A proline, set at the end of a run of aliphatic residues in a β-strand, is the most distinctive feature of this site. Helices nearby contribute further nonpolar side chains, an arginine and two acidic residues. The target is a putative Se/S carrier protein-like domain-containing protein from Carboxydocella, possibly represented here by a single domain, and the binder is a nanobody of 115 residues. All structures and binding outcomes described here come from computational prediction, not from measurement.

The target sequence is: MIRELIKLKNFCCLVFSSAQQALAAEHIVDTRALPALIIPTPRIITASCGLSLKCRLEDEATVTAVLRAEGIEPEACYICTEGQLPVLKWKGT

The starting nanobody is: QVQLVESGGGLVQAGGSLRLSCAASGFTGPPYYMAWYRQAPGKEREWVAAIFSDDGTAKYADSVKGRFTISRDNAKNTVYLQMNSLKPEDTAVYYCYVKSEGGYWGQGTQVTVSA

The two are predicted to dock like this:
Amino acid sequence: MIRELIKLKNFCCLVFSSAQQALAAEHIVDTRALPALIIPTPRIITASCGLSLKCRLEDEATVTAVLRAEGIEPEACYICTEGQLPVLKWKGT
Amino acid sequence: QVQLVESGGGLVQAGGSLRLSCAASGFTGPPYYMAWYRQAPGKEREWVAAIFSDDGTAKYADSVKGRFTISRDNAKNTVYLQMNSLKPEDTAVYYCYVKSEGGYWGQGTQVTVSA
């Protein structure tokens, strides 16, 4: 599970407004066994915080829905594709 | 059985240095993410620094950048926090956190920085 996510080259990157928010999200991932992984925010993404969540493209909607239900709104979501610049998928409110 | 053993805390004067260690054992897979957190009395636990095992990337909270350095010994599954130029505001219990298949916390080590 974690090894598969570590190797994933095409993924969604959820960025957060603070390290506190990112780590609260990581705690929820851990306790709810969500298919997501804390990573360093890719250097080419401008974000308020250097910690992000990585997940499969197909899992992003579920991961985001759970975070929102726990009161965490990610700053933005990017689609990261090997060999390409990240593409903004959505911005949080 | 996962075990995290923290050491290196103590009392130090402002401007001094300490080095914290966290020895991790009993993991079924290699640790992926190793981090230090701290908690001052009456405050929430806050993240201090992290190191990622796959590429050795280190990240730091703004309050400690340039003063603290996280590192690891690959052979021993040990993570270190070198704390330089310590301030009274750094006074806290420091916790080791390690993620592999699950997340695990150490017992904490007290760091006290006197004026």

Residues are numbered sequentially along each chain, without an antibody numbering scheme. At the outset, the nanobody's Tyr32 and Tyr33 in CDR1 and Phe52, Thr57 and Lys59 in CDR2 gather around the target strand running from Leu37 to Pro40. Framework residues Tyr37 and Trp47 meet the target's Leu23, while CDR3 engages its Glu26 and Asp30. Each variant is compared with its parent, the best design up to that point.

Introduced into this binder, glycine 29 to phenylalanine is a predicted improvement for binding. The CDR1 glycine has no lasting contact, whereas the new ring lies against the target's Arg3, whose aliphatic stem and flat guanidinium group both suit an aromatic partner. The added surface appears to outweigh the loss of contacts from Tyr37 to the target's Leu23 and from Lys59 to its Pro40. This variant becomes the parent.

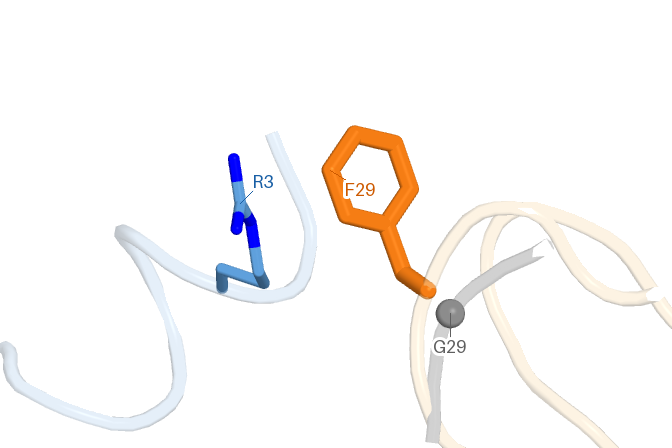
Glycine 29 to phenylalanine beside the target's Arg3, with the old residue in gray, the new one in orange and target residues in blue. Only one of the repeated predictions is pictured each time, with dashes for its possible hydrogen bonds; the text goes by what most predictions agree on, which may be fewer bonds.

Under phenylalanine 52 to tyrosine, predicted affinity falls sharply. The parent's ring sits among the target's Ile38, Ile39, Pro40 and Leu51, and the variant cannot be placed reliably. The added hydroxyl probably brings unwelcome length and polarity to this hydrophobic patch.

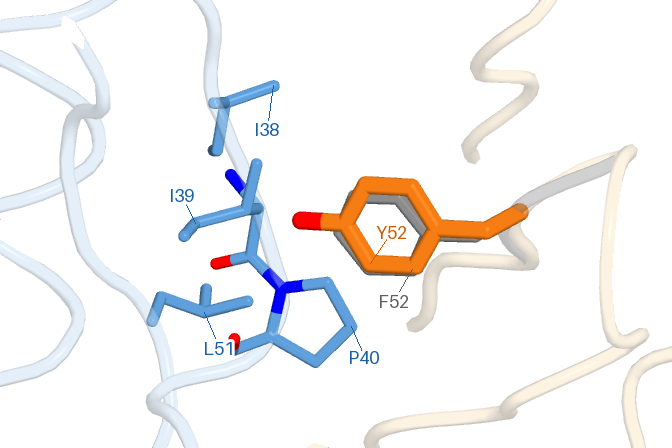
Phenylalanine 52 to tyrosine, laid onto the parent's pose, with the target's Ile38, Ile39, Pro40 and Leu51.

With tyrosine 32 to leucine in place, the binder is expected to underperform the parent. Tyrosine rests on the target's Ile6 and Leu37 and hydrogen-bonds to the backbone of Ile38. Leucine touches Ile2 and Ile6 but gives up the strand, and lacks a hydroxyl for that bond. Gains elsewhere, including a hydrogen bond from Tyr33 to the target's Glu26, evidently do not compensate.

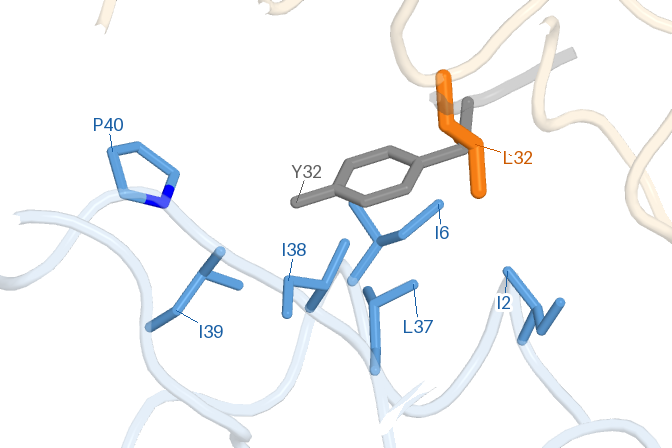
Tyrosine 32 to leucine, with the target's Ile2, Ile6 and Leu37 to Pro40.

For modelled binding, aspartate 54 to valine is inconsequential. Either side chain at this CDR2 position only grazes the target's Ile6, which suggests that a short hydrophobic group gains too little surface to matter. The parent is retained.

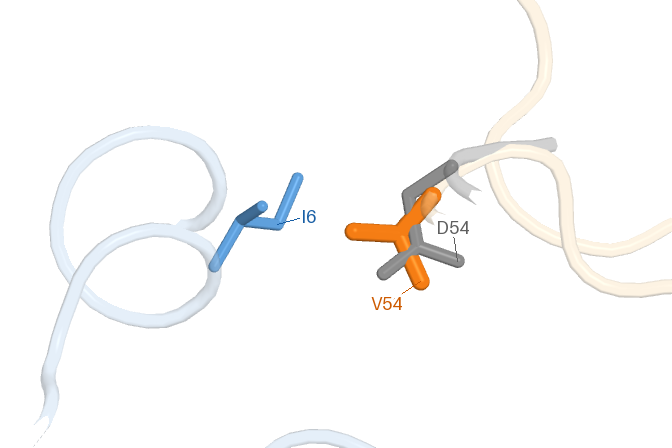
Aspartate 54 to valine near the target's Ile6.

Glycine 102 to asparagine, in CDR3, is a neutral change for predicted binding. Glycine brushes the target's Asp30, and asparagine, although able to donate hydrogen bonds, finds no persistent partner. Little is lost or gained, and glycine stays.

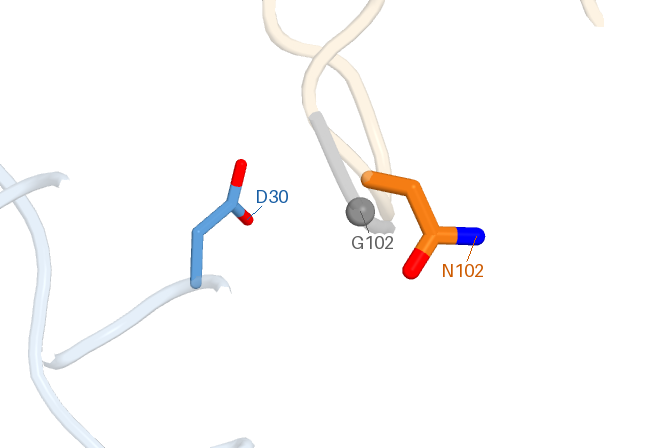
Glycine 102 to asparagine near the target's Asp30.

Under tyrosine 33 to isoleucine, computed affinity goes down. The tyrosine lies against the target's Ile38, which isoleucine scarcely reaches. Hydrophobicity alone seems insufficient here without the length and broad face of the ring.

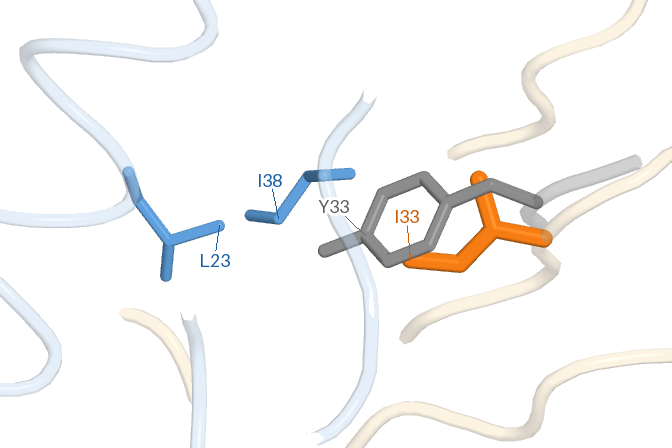
Tyrosine 33 to isoleucine, with the target's Leu23 and Ile38.

With threonine 57 to lysine, the binder is predicted to fall far short of the parent. Threonine rests against the target's Pro40, and no dependable binding mode emerges for the variant. A long, charged side chain may be a poor substitute for a compact one beside the nonpolar proline ring.

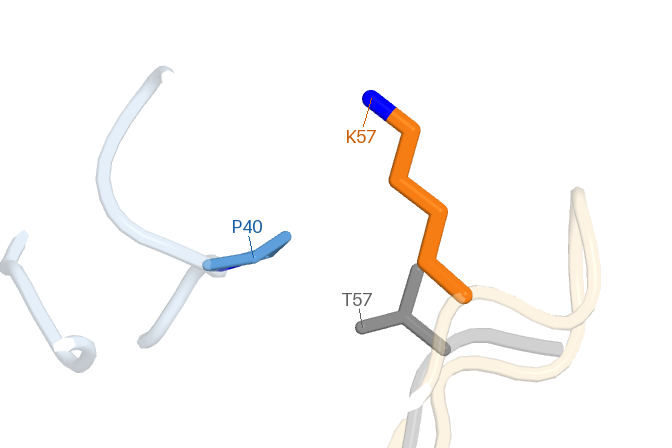
Threonine 57 to lysine beside the target's Pro40.

For binding to the target, lysine 59 to alanine is predicted to be very harmful. In the parent this CDR2 lysine leans on the target's Leu51, presumably through its methylene groups, while the variant's position on the target is uncertain. Alanine is probably too short to supply the same nonpolar surface.

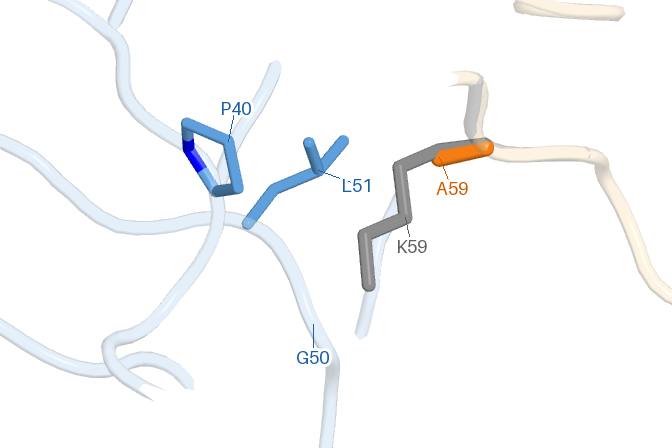
Lysine 59 to alanine, laid onto the parent's pose, with the target's Pro40, Gly50 and Leu51.

Introduced into the same parent, phenylalanine 52 to isoleucine is a major setback for predicted binding. The arrangement in which the ring meets the target's Ile38, Ile39, Pro40 and Leu51 gives way to no trustworthy alternative. Isoleucine is nonpolar, so the likelier difficulty is its shape, which branches at the β-carbon, close to the backbone.

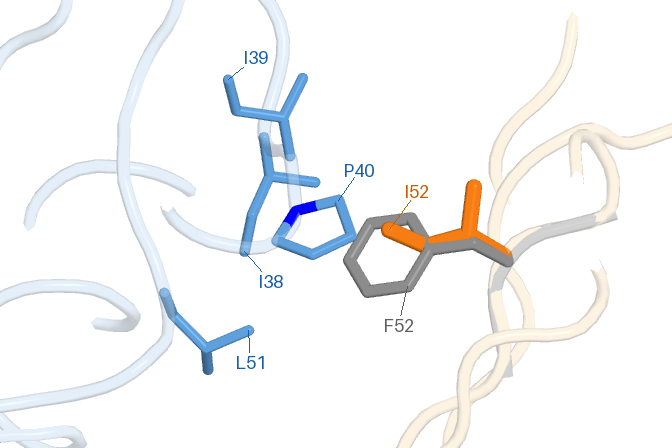
Phenylalanine 52 to isoleucine, laid onto the parent's pose, with the target's Ile38, Ile39, Pro40 and Leu51.

Under glutamate 101 to tryptophan, modelled affinity drops steeply. This CDR3 glutamate only skims the target's Met1, Ile2 and Arg3, yet the variant has no well-defined docking. Such faint contacts do not explain the loss, though the bulky indole or the removal of a negative charge near Arg3 could contribute.

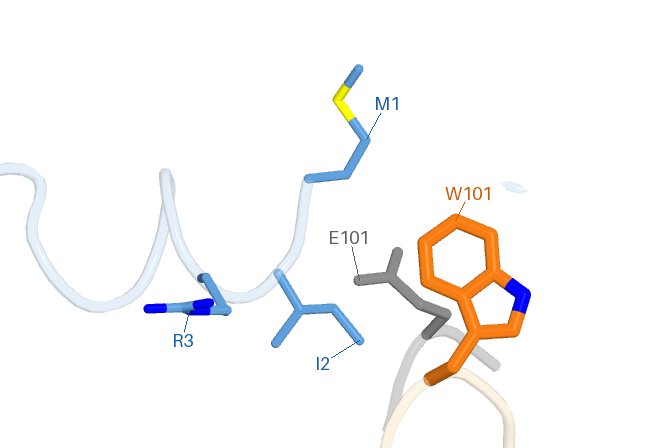
Glutamate 101 to tryptophan, with the target's Met1, Ile2 and Arg3.

With phenylalanine 29 to glutamine in place, the binder matches the parent in predicted binding. Glutamine keeps the contact with the target's Arg3 and adds a hydrogen bond to it. An amide can apparently stand in for the ring, but offers no advantage, and phenylalanine is kept.

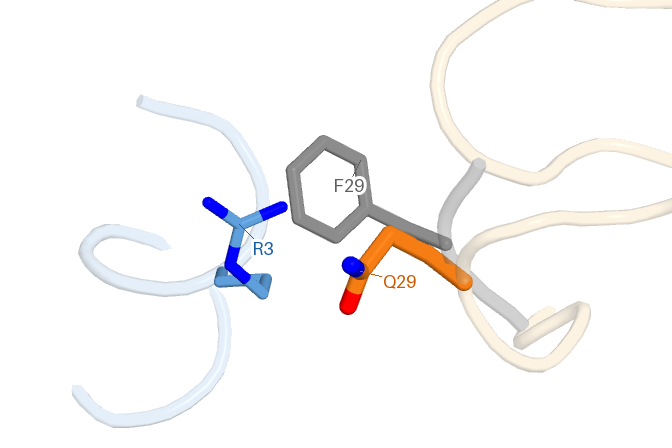
Phenylalanine 29 to glutamine beside the target's Arg3.

For computed binding, phenylalanine 52 to leucine is strongly beneficial. Leucine holds the target's Ile39 and Pro40 but releases Ile38 and Leu51, and the nanobody shifts. Its Tyr33 now reaches Ile39 and Pro40 and its Tyr37 regains Leu23, while Trp47 leaves Leu23 and Lys59 leaves Leu51. Smaller than phenylalanine or tyrosine, and branched farther out than isoleucine, leucine plausibly lets its neighbors settle more closely onto the strand. This variant is the new parent.

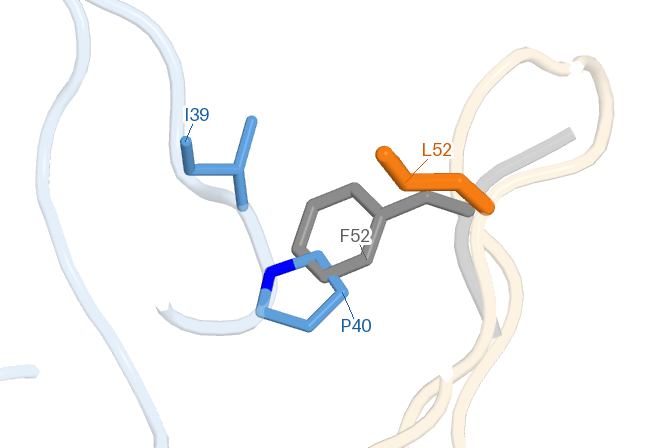
Phenylalanine 52 to leucine, the old binder laid onto the new pose, with the target's Ile39 and Pro40.

Introduced into this parent, tyrosine 32 to valine is a severe setback for expected binding. Tyrosine still joins the target's Ile6 and Leu37 to the backbone of Ile38, whereas the variant cannot be docked with any assurance. Valine lacks the hydroxyl, as leucine does, and is shorter still, so it probably cannot span the same surface.

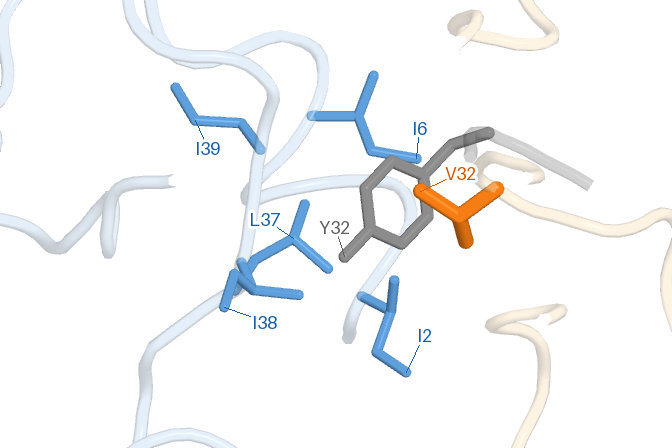
Tyrosine 32 to valine, with the target's Ile2, Ile6, Leu37, Ile38 and Ile39.

Under aspartate 54 to glutamine, predicted affinity declines markedly. Aspartate has only a glancing contact with the target's Ile6, so the variant's lack of a settled pose is not explained by the contacts. Because valine is tolerated, albeit in an earlier parent, greater length is a likelier cause than lost charge.

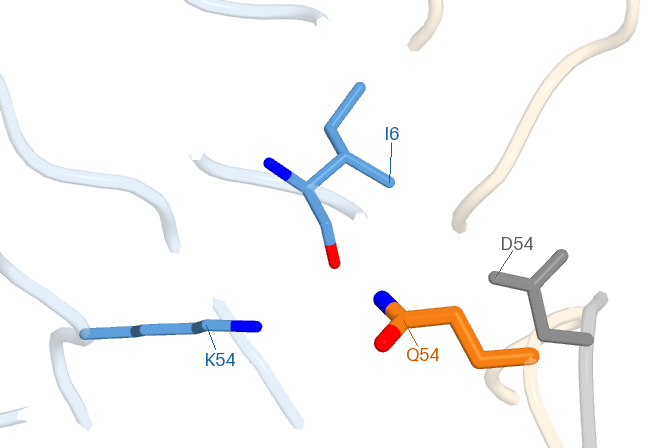
Aspartate 54 to glutamine, laid onto the parent's pose, with the target's Ile6 and Lys54.

With phenylalanine 29 to methionine, the binder is modelled as about equal to the parent, which is retained. Methionine lies along the target's Arg3 and also reaches Ile6. Since aromatic, amide and thioether side chains fare alike, covering the arginine seems to matter more than the chemistry that covers it.

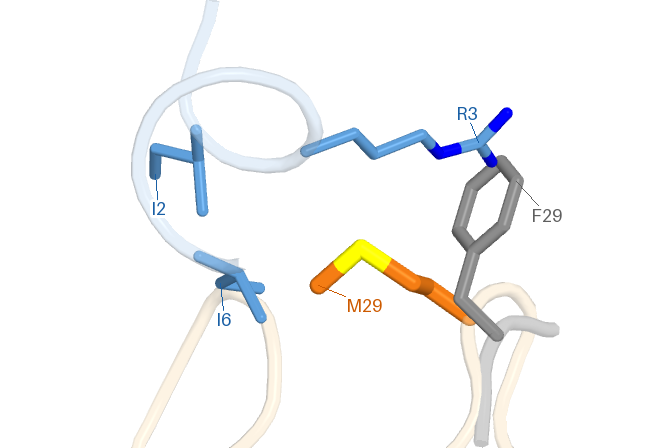
Phenylalanine 29 to methionine, with the target's Ile2, Arg3 and Ile6.

For predicted binding, glycine 56 to tyrosine is highly damaging. The glycine makes no regular contact with the target, and the variant's placement is unresolved, so the contacts offer no explanation. The CDR2 turn may depend on backbone angles that glycine adopts most easily.

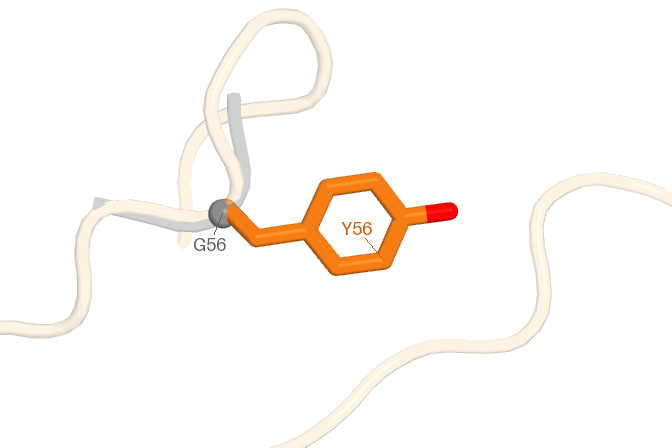
Glycine 56 to tyrosine, laid onto the parent's pose, with no target residue close enough to be drawn.

Alanine 58 to threonine, in the same loop, is a setback for computed binding. Alanine stays clear of the target, and threonine makes only fleeting contact with its Arg43. Meanwhile Trp47 loses the target's Ala19 and Leu52 loses Ile39, suggesting that the larger, branched residue disturbs more useful neighbors.

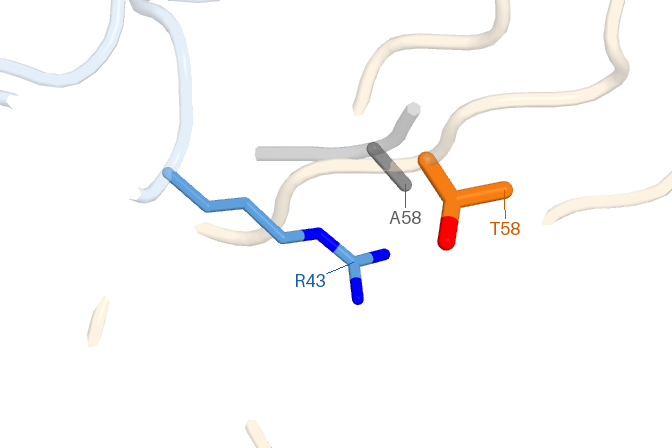
Alanine 58 to threonine near the target's Arg43.

Under glycine 103 to lysine, predicted affinity goes up. The backbone of this CDR3 glycine hydrogen-bonds to the target's Asp30 in the starting design, but has no stable contact in the current parent. Lysine lies against Asp30 and forms a salt bridge with it, a likely source of the gain on a helix that also carries Glu26. The mutation is carried forward.

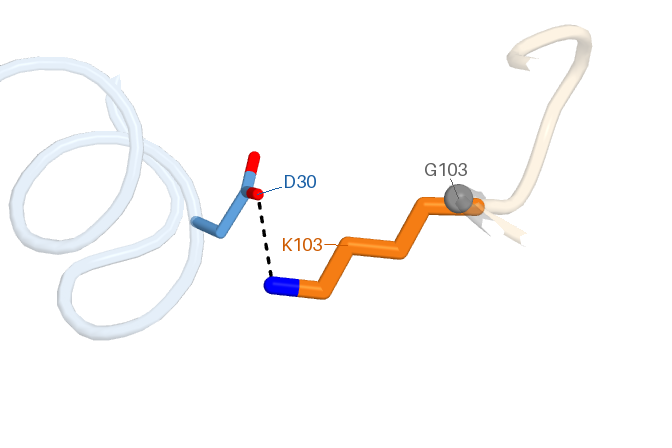
Glycine 103 to lysine beside the target's Asp30.

With tyrosine 32 to arginine in place, the binder is expected to perform far worse than the parent. Tyrosine's contacts with the target's Ile6, Leu37 and Ile38 backbone have no counterpart, as no credible complex is obtained. Arginine has reach and can donate hydrogen bonds, but its charge and flexibility probably suit this nonpolar surface poorly. Like leucine and valine, it lacks a rigid ring bearing a hydroxyl.

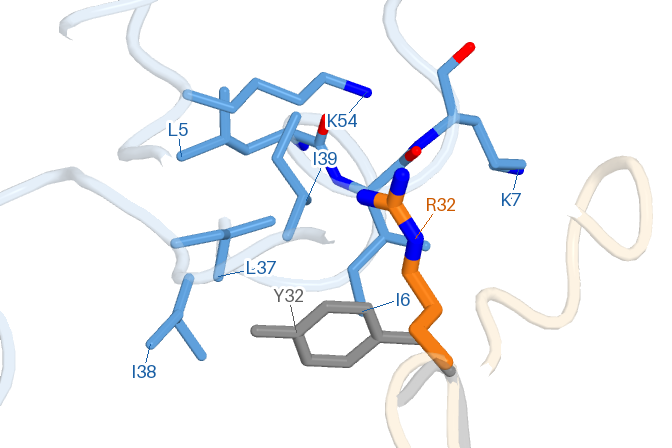
Tyrosine 32 to arginine, laid onto the parent's pose, with target residues including Ile6, Leu37, Ile38 and Ile39.

The best design overall combines glycine 29 to phenylalanine, phenylalanine 52 to leucine and glycine 103 to lysine. It is predicted to bind far better than the starting nanobody, through a confidently modelled interface.

Its sequence is: QVQLVESGGGLVQAGGSLRLSCAASGFTFPPYYMAWYRQAPGKEREWVAAILSDDGTAKYADSVKGRFTISRDNAKNTVYLQMNSLKPEDTAVYYCYVKSEGKYWGQGTQVTVSA

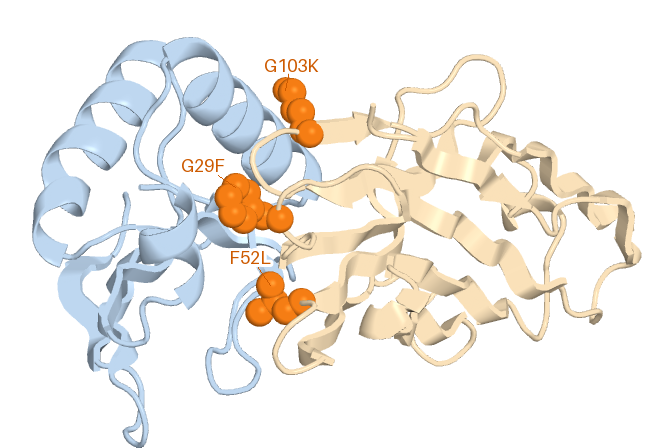
The final complex, with the target in pale blue, the binder in pale orange and the side chains that differ from the start as orange spheres.

The predictions favor a binder that fits closely around the target's strand from Leu37 to Pro40. Tyrosine at binder position 32 supplies both nonpolar contact and a hydrogen bond to the Ile38 backbone, and tyrosine at 33 covers Ile38 to Pro40 and Leu51. Leucine is preferred at 52, with compact threonine at 57 and the long side chain of lysine at 59. The framework's Tyr37 and Trp47 extend this surface to the target's Leu23 and Ala19, although neither is tested by mutation.

Around this center, the target's Glu26 and Asp30 are met by the binder's Tyr97, Lys99 and Lys103, and added positive charge is favored at 103. The target's Arg3 is best covered from position 29, where phenylalanine, glutamine and methionine serve comparably. The predictions disfavor replacing either CDR1 tyrosine with the residues tried, placing tyrosine or isoleucine at 52, and shortening Lys59. They also disfavor longer or bulkier side chains at binder positions 54, 56, 57, 58 and 101, most of which make little contact with the target and yet appear to offer little freedom for enlargement.